Q: A phenylalanine at the end of a helix marks this site on the bacterial ferric uptake regulation protein, the target for a 67-residue minibinder.

Target: MILMRVNVEELKKEFTKFLKKKNMKVTKSRLNLIDLIADYNKHFEIEELVNWIANHKDKKVSRSTVYRTVKLLEEFGAVKEVIKKDNKTIYEFVIGRSHHDHLVCTECGRIIEFVDEEIEKLQEEICKKYNFKPAHHRLEIFGICEDCQKSK

Starting binder: QNRYTPEQAGNLIEVLNASRRRTLRRADARYAARGLSPAERERRRAEVDAKYERLGVEFRAELRRRM

Structure prediction before any mutation:
């Protein structure tokens, strides 16, 4: 179950504070692992995550770093053990990846990320109107950015 | 089990608080860029803040049920 509708970047910020309180070194690989978990699965087994990273991503994270960081995320509260069966432990990542809408410039390809609370409210109202239980949404607006408008 | 310690709950609450601060800052910057008056910016900020307050109440209640 996703408990929070928050940005993964804010998790990284608070996790950094947590590591510093424990007198631990904050490394790029530990913070990168948070992004990798968020991209992988809400539920994961560590060896499956390790294999997925090794086979599908440019960002290499060692097996030992994955195990140590998952334990620290569990101590923090962002990861929880949900099933332990047949010597496998299944974890849940309790922070959802933050939803960002996009403005996409069709002339230069610039992407501007945004979140607008009024848009979120309207989407909720529409779902209620049609008795629709939303899972997620994507919004992309294609146009011409300020810089490209000025250079014309 | 699916229980949170007080420290874990506190950590997750701080993530929510940081997200609230970021969202309000970004929303106000967008209002200013759209040329909204100071009064309209305050009204819209208050609506966003109220949404986060309600979200925070729900989130804290869920954490307590799991402590």
């Amino acid at each position: 179950m996703i408990l929070m509708r928050v940005n993964v970047e804010e998790l990284k910020k608070e996790f950094t504070k947590f590591l510093k309180k424990k007198n631990m070194k904050v490394t790029k690989s530990r913070l990168n692992l948070i992004d990798l978990i968020a991209d992988y699965n809400k539920h994961f087994e560590i060896e499956e995550l390790v294999n997925w990273i090794a086979n599908h991503k440019d960002k290499k994270v060692s097996r030992s770093t994955v195990y140590r960081t998952v334990k620290l995320l569990e101590e923090f509260g962002a990861v929880k053990e949900v099933i332990k069966k047949d010597n496998k432990t299944i974890y849940e990542f309790v922070i959802g990846r933050s939803h960002h809408d996009h403005l996409v410039c069709t002339e230069c390809g610039r992407i501007i990320e945004f979140v607008d609370e009024e848009i979120e409210k309207l989407q909720e109202e529409i779902c209620k109107k049609y008795n629709f239980k939303p899972a997620h949404h994507r919004l992309e607006i294609f146009g011409i950015c300020e810089d490209c408008q000025k250079s014309k | 089990q699916n229980r949170y310690t007080p420290e874990q709950a506190g950590n997750l609450i701080e993530v929510l608080n940081a997200s609230r601060r970021r969202t309000l800052r970004r929303a106000d910057a967008r209002y200013a860029a759209r040329g909204l008056s100071p009064a309209e910016r305050e009204r819209r900020r208050a609506e966003v803040d109220a949404k986060y307050e309600r979200l925070g109440v729900e989130f804290r209640a869920e954490l307590r049920r799991r402590m």

What is the evidence for comparing variants?

A: All structures and binding effects here are computed, not measured. Each variant is compared with the template, the best design so far.

Q: Binder Gln8 and Asn11 hydrogen-bond to the backbone of target Glu74 and Phe76, respectively, and Phe59 rests on target Leu3 and Met4. True or false: p.Gln8His+p.Asn11Leu+p.Phe59Leu weakens binding.

A: True, predicted binding is far weaker. No reliable pose emerges, and the blame cannot be divided.

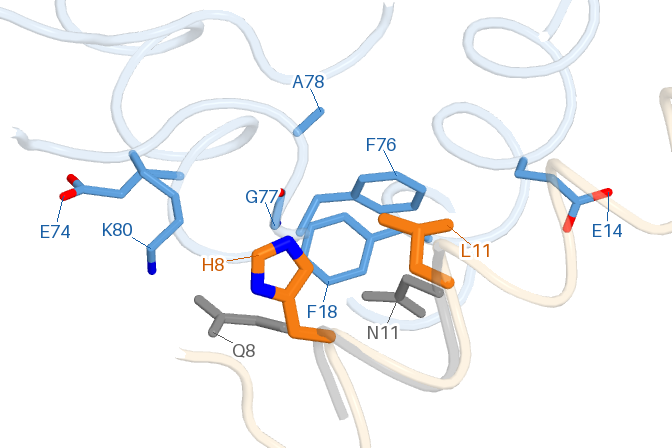
Edits p.Gln8His+p.Asn11Leu overlaid on the template's pose near target Glu74 and Phe76, with old side chains gray, new ones orange and target residues blue. Here and below, any dashes link polar atoms that lie close in one sampled model; the description keeps to bonds found in a majority of the models.

Q: Binder Glu47 has no stable contact, while Glu62 and Arg66 graze target Met1. Is p.Glu47Asn+p.Glu62Met+p.Arg66Tyr a gain, a loss or neutral?

A: Neutral, as modelled. The pose shifts, but no new side chain settles against the target.

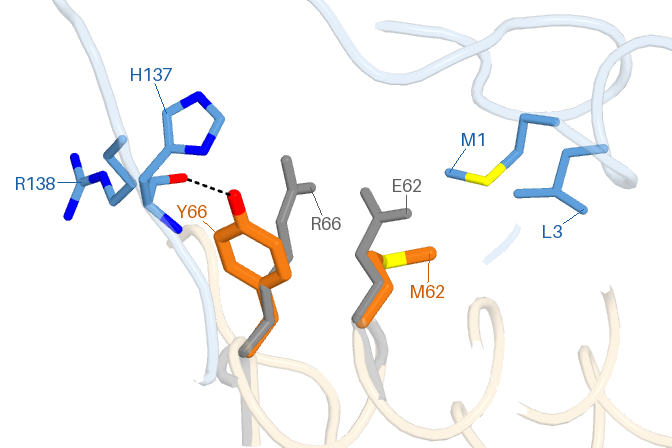
Edits p.Glu62Met+p.Arg66Tyr near target Met1 and Leu3, with the template overlaid on the new pose.

Q: Does p.Asn11Leu alone, replacing the binder's hydrogen-bond partner for target Phe76, strengthen binding?

A: No, computed binding falls sharply, leaving no dependable pose. Leucine's side chain cannot hydrogen-bond, which probably contributes.

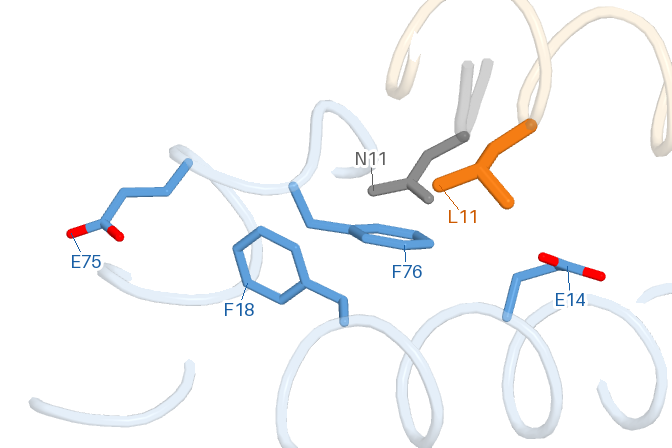
Edit p.Asn11Leu near target Phe18 and Phe76.

Q: Binder Tyr4 lies against target Lys80. Would p.Tyr4Phe lose grip?

A: No, its predicted grip tightens, and it becomes the template. Phe4 touches target Leu3 as well as Lys80, so shedding the hydroxyl may suit this greasy spot. Binder Arg44 also gains a salt bridge to target Glu118.

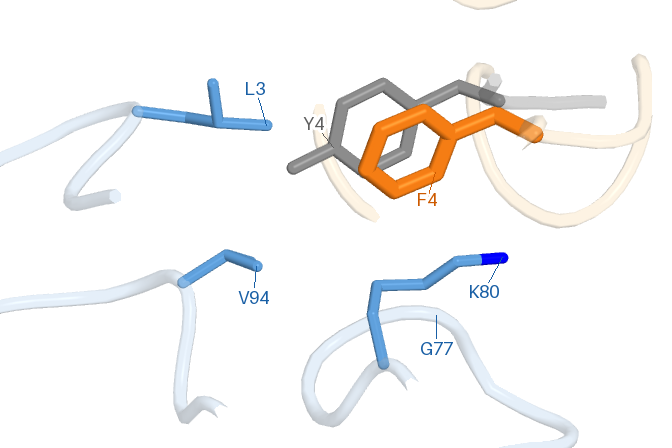
Edit p.Tyr4Phe near target Leu3 and Lys80.

Q: The binder's terminal Met67 has no lasting contact. True or false: p.Met67Gln weakens binding.

A: True, in the prediction. Gln67 has no partner either, and the contacts don't explain the loss.

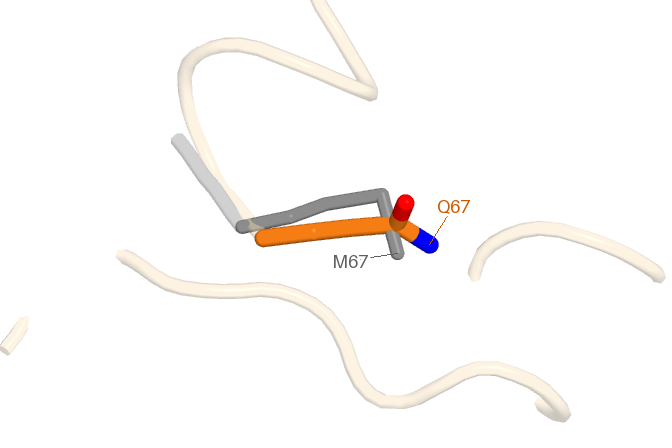
Edit p.Met67Gln, with no target residue close enough to draw.

Q: Binder Val15 nestles among target Met4, Val6, Leu11, Glu14 and Phe76; Tyr31 and Leu63 skim target Glu118 and Leu3. How would you label p.Val15Glu+p.Tyr31Trp+p.Leu63Tyr?

A: A large predicted loss, without a credible pose. Burying a charge in that mostly nonpolar pocket is a plausible cause, though it isn't isolated.

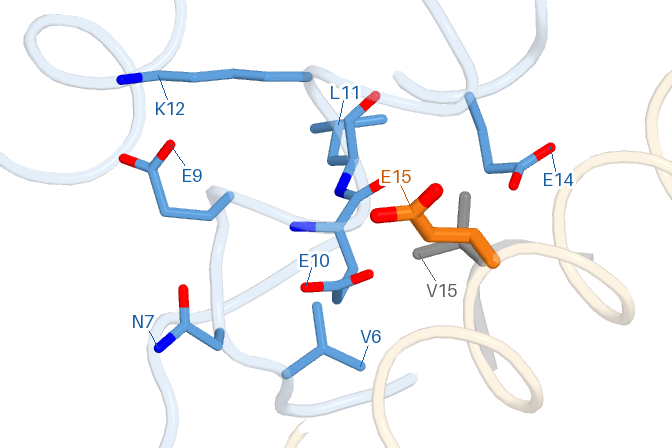
Edit p.Val15Glu overlaid on the template's pose near target Val6 and Leu11.

Q: Binder Ala27 brushes target Glu117, Glu40 has no steady partner, and Glu47 pairs with target Lys121. Does p.Ala27Ser+p.Glu40Arg+p.Glu47His strengthen binding?

A: No, modelled binding stays about the same. No new residue holds a contact, and the salt bridges from binder positions 44 and 47 vanish, suggesting they matter little.

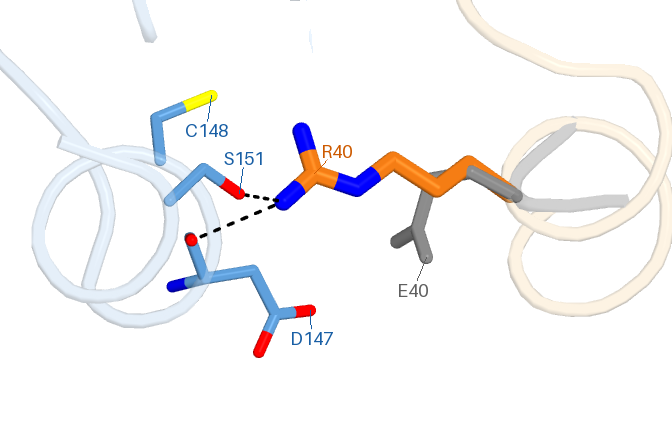
Edit p.Glu40Arg near target Asp147, with the template overlaid on the new pose.

Q: Phe59, on the binder's second helix, meets target Leu3 and Met4. Would p.Phe59Leu alone loosen the grip?

A: No, the computed grip tightens greatly, and the edit joins the template. Leu59 keeps both partners, while binder Leu12 gains target Met4 and Val94. A smaller side chain may let the helices seat better, a benefit hidden in the earlier triple edit.

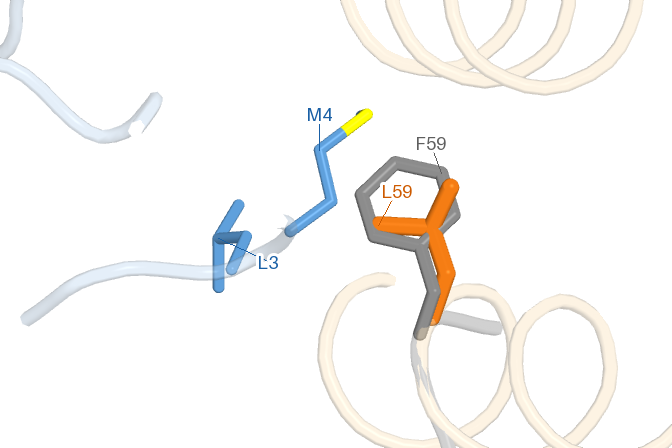
Edit p.Phe59Leu near target Leu3 and Met4.

Q: Binder Gln1 has no stable contact, binder Glu14 faces the target's own Glu14, and Leu16 touches target Met4. True or false: p.Gln1Ser+p.Glu14Arg+p.Leu16Phe weakens binding.

A: False, predicted binding strengthens, and all three enter the template. Ser1 grazes target Lys80 and Glu81, Arg14 salt-bridges target Glu14, and Phe16 stays on target Met4. Turning repulsion into attraction probably helps, but no edit can claim the credit alone.

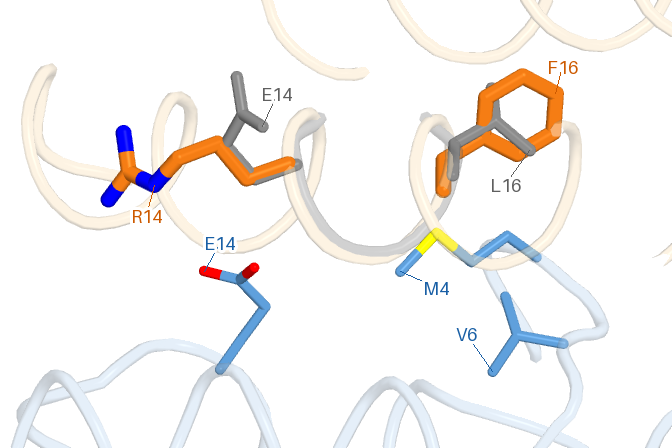
Edits p.Glu14Arg+p.Leu16Phe near target Met4 and Glu14.

Q: Binder Asn11 still bonds to the backbone of target Phe76. Is p.Asn11Ala a gain, a loss or neutral?

A: A modelled loss, in a different pose. Ala11 touches target Glu14 and Phe76, which apparently cannot replace the hydrogen bond.

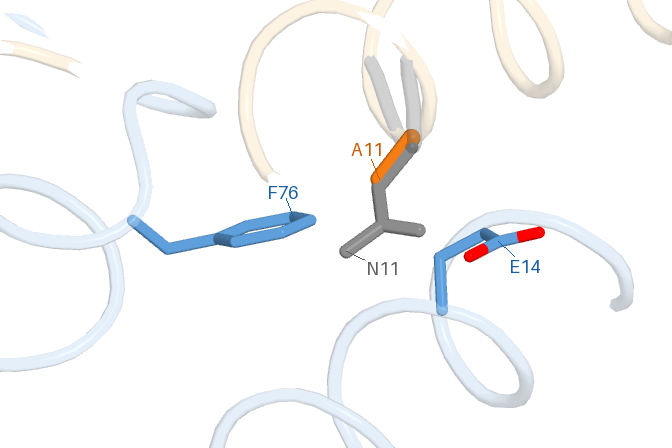
Edit p.Asn11Ala near target Glu14 and Phe76, with the template overlaid on the new pose.

Q: Binder Tyr31 now just reaches target Glu117. Does p.Tyr31Trp strengthen binding?

A: No, it is predicted to be far weaker. Trp31 holds no contact, while binder Phe4 loses target Leu3, and Leu12 and Val15 lose target Met4. The bulkier ring may disturb the seating indirectly; its own contacts offer no explanation.

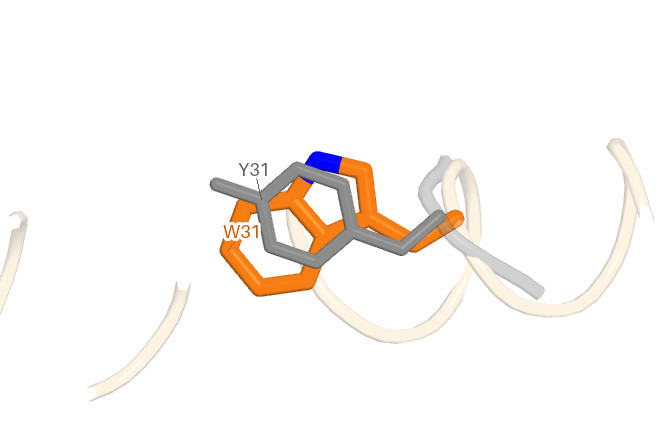
Edit p.Tyr31Trp, with the template overlaid on the new pose and no target residue nearby.

Q: Binder Gln8 hydrogen-bonds to target Glu74, Glu75 and Lys80, and Asn11 to target Phe76, while Arg44 pairs with target Glu118. Would p.Gln8Glu+p.Asn11Met+p.Arg44Glu lose grip?

A: Yes, its expected grip loosens greatly. Glu8 salt-bridges target Lys80, Met11 lies against target Glu14, Phe76 and Gly77, and Glu44 is unpaired. Losing both amides, which can donate hydrogen bonds to backbone carbonyls, is a likely cause.

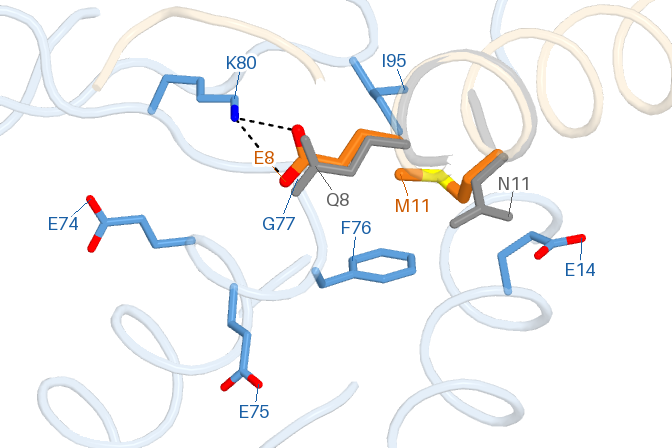
Edits p.Gln8Glu+p.Asn11Met near target Phe76 and Lys80, with the template overlaid on the new pose.

Q: Binder Leu12 touches target Met4 and Gly77, Val15 fills its pocket, and Arg44 pairs with target Glu118. Which label fits p.Leu12Phe+p.Val15Met+p.Arg44Asn?

A: A large computed loss. Phe12 trades target Met4 for Leu3, Met15 leaves target Met4 and reaches Glu10 and Ile95, and Asn44 has no partner. The larger side chains may pry the first helix away from target Met4.

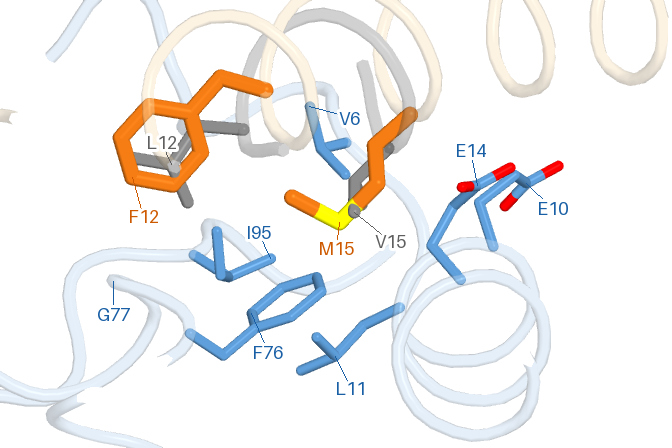
Edits p.Leu12Phe+p.Val15Met near target Val6, Phe76 and Gly77.

Q: Binder Ser19 touches target Val6 and Glu10 and bonds to target Asn7's backbone; Ala32 has no steady contact, and Val48 skims target Glu117. Does p.Ser19Asp+p.Ala32Lys+p.Val48Leu strengthen binding?

A: No, predicted binding hardly moves. Asp19 preserves serine's contacts and the others add none. Salt bridges to target Asp116 and Glu118 disappear at little apparent cost.

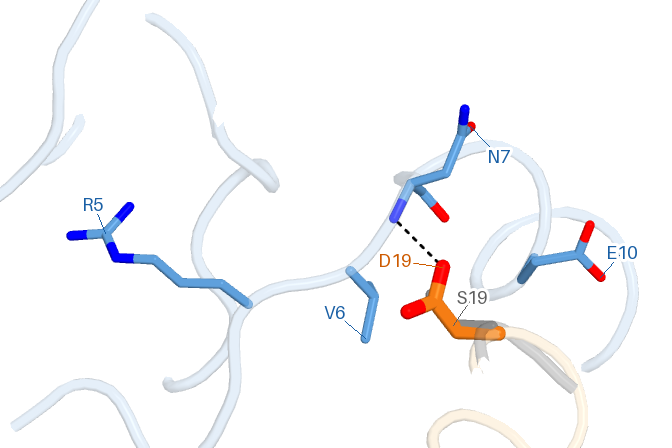
Edit p.Ser19Asp near target Val6, Asn7 and Glu10.

Q: Binder Phe4 rests on target Leu3 and Lys80, Ala27 brushes target Glu117, and Arg30 bonds to target Val115's backbone and pairs with Glu117. True or false: p.Phe4Ile+p.Ala27Leu+p.Arg30Leu weakens binding.

A: True, modelled binding is far weaker, and the pose shifts. Ile4 loses contact, while Leu27 and Leu30 touch target Val115 and Asp116. The missing ring, arginine's lost polar bonds, or both may be responsible.

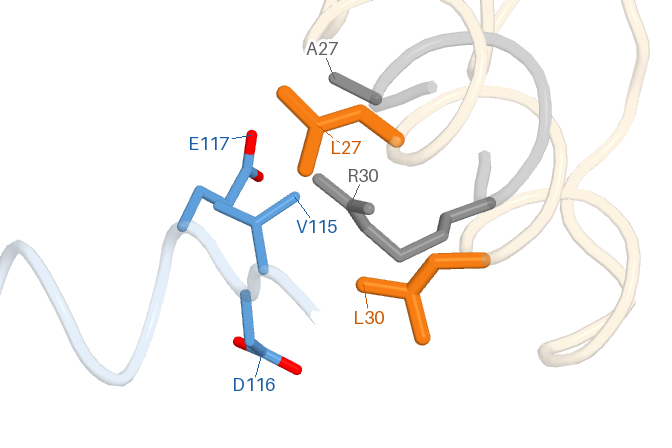
Edits p.Ala27Leu+p.Arg30Leu near target Val115, Asp116 and Glu117.

Q: Binder Leu59 sits against target Leu3 and Met4. Is p.Leu59Met a gain, a loss or neutral?

A: Neutral by prediction, so leucine stays. Met59 keeps both partners, suggesting that either medium-sized nonpolar side chain fits.

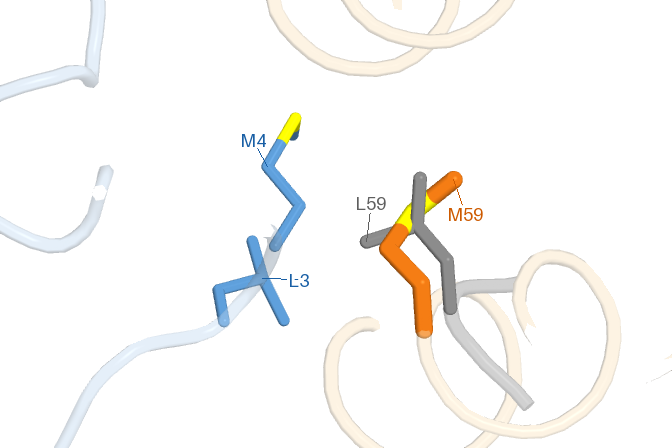
Edit p.Leu59Met near target Leu3 and Met4.

Q: Binder Leu12 and Leu59 share target Met4, and Ser19 bonds to target Asn7. Does p.Leu12Arg+p.Ser19Trp+p.Leu59Asn strengthen binding?

A: No, computed binding drops steeply, with no trustworthy pose. Polar groups on a greasy patch and crowding at binder position 19 are both suspects.

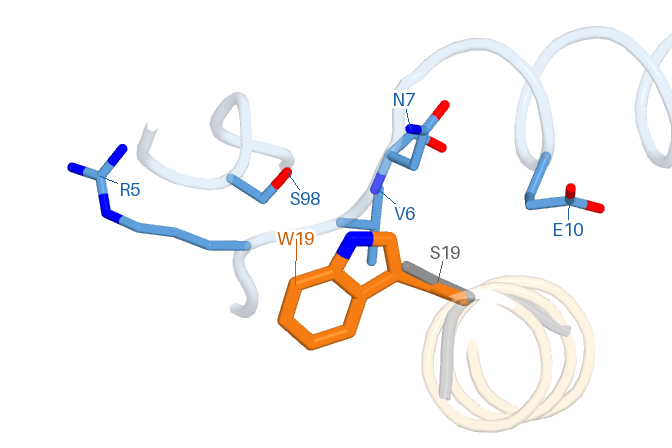
Edit p.Ser19Trp overlaid on the template's pose near target Val6 and Asn7.

Q: Would p.Asn11Met alone, replacing the binder amide bonded to target Phe76, loosen the grip?

A: Yes, the predicted grip loosens. Met11 touches target Glu14, Phe76 and Gly77 but, like leucine and alanine, lacks the hydrogen bond that seems to matter here.

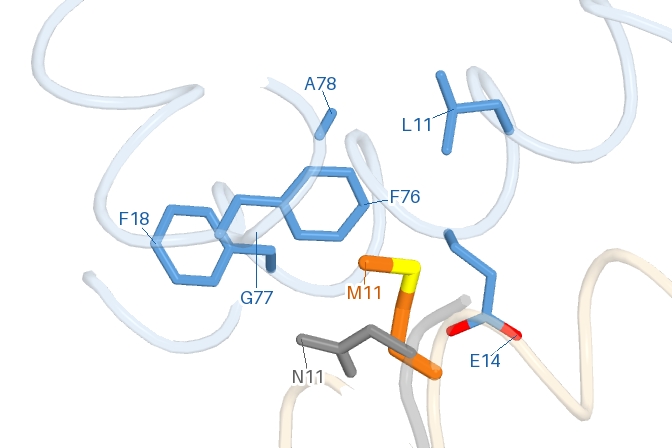
Edit p.Asn11Met near target Glu14, Phe76 and Gly77.

Q: Which design ranks best overall?

A: The template carrying p.Gln1Ser+p.Tyr4Phe+p.Glu14Arg+p.Leu16Phe+p.Phe59Leu. It is predicted to bind far better than the start, with a confidently modelled interface.

Its sequence: SNRFTPEQAGNLIRVFNASRRRTLRRADARYAARGLSPAERERRRAEVDAKYERLGVELRAELRRRM

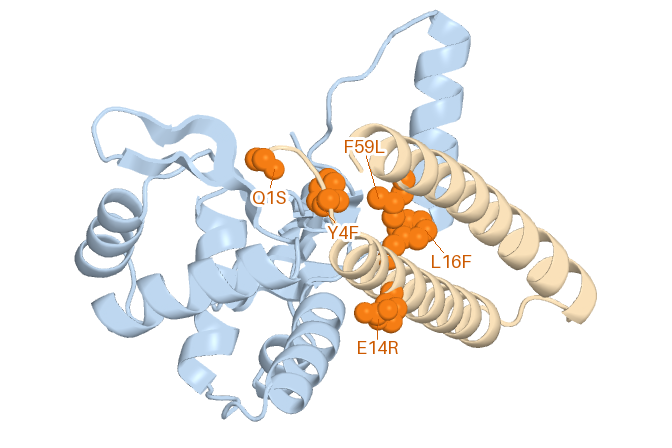
The final complex, with the target pale blue, the binder pale orange and side chains differing from the start as orange spheres.

Q: What does this target want from a binder?

A: The predictions favor amides at binder positions 8 and 11, bonding to the backbone around target Phe76; the evidence is firmest for Asn11. They also favor well-fitted nonpolar packing around target Leu3 and Met4: phenylalanine at binder position 4, leucine or methionine at 59 and, judging from combined edits, Leu12, Val15 and Phe16.

Binder Arg14 and Arg30 appear to suit the acidic target residues opposite them, and position 19 a small polar side chain, while the outlying salt bridges from 34, 44 and 47 look dispensable. The predictions disfavor nonpolar replacements at binder position 11, tryptophan at 31, glutamine at 67 and, less certainly, charge or extra bulk at 12 and 15.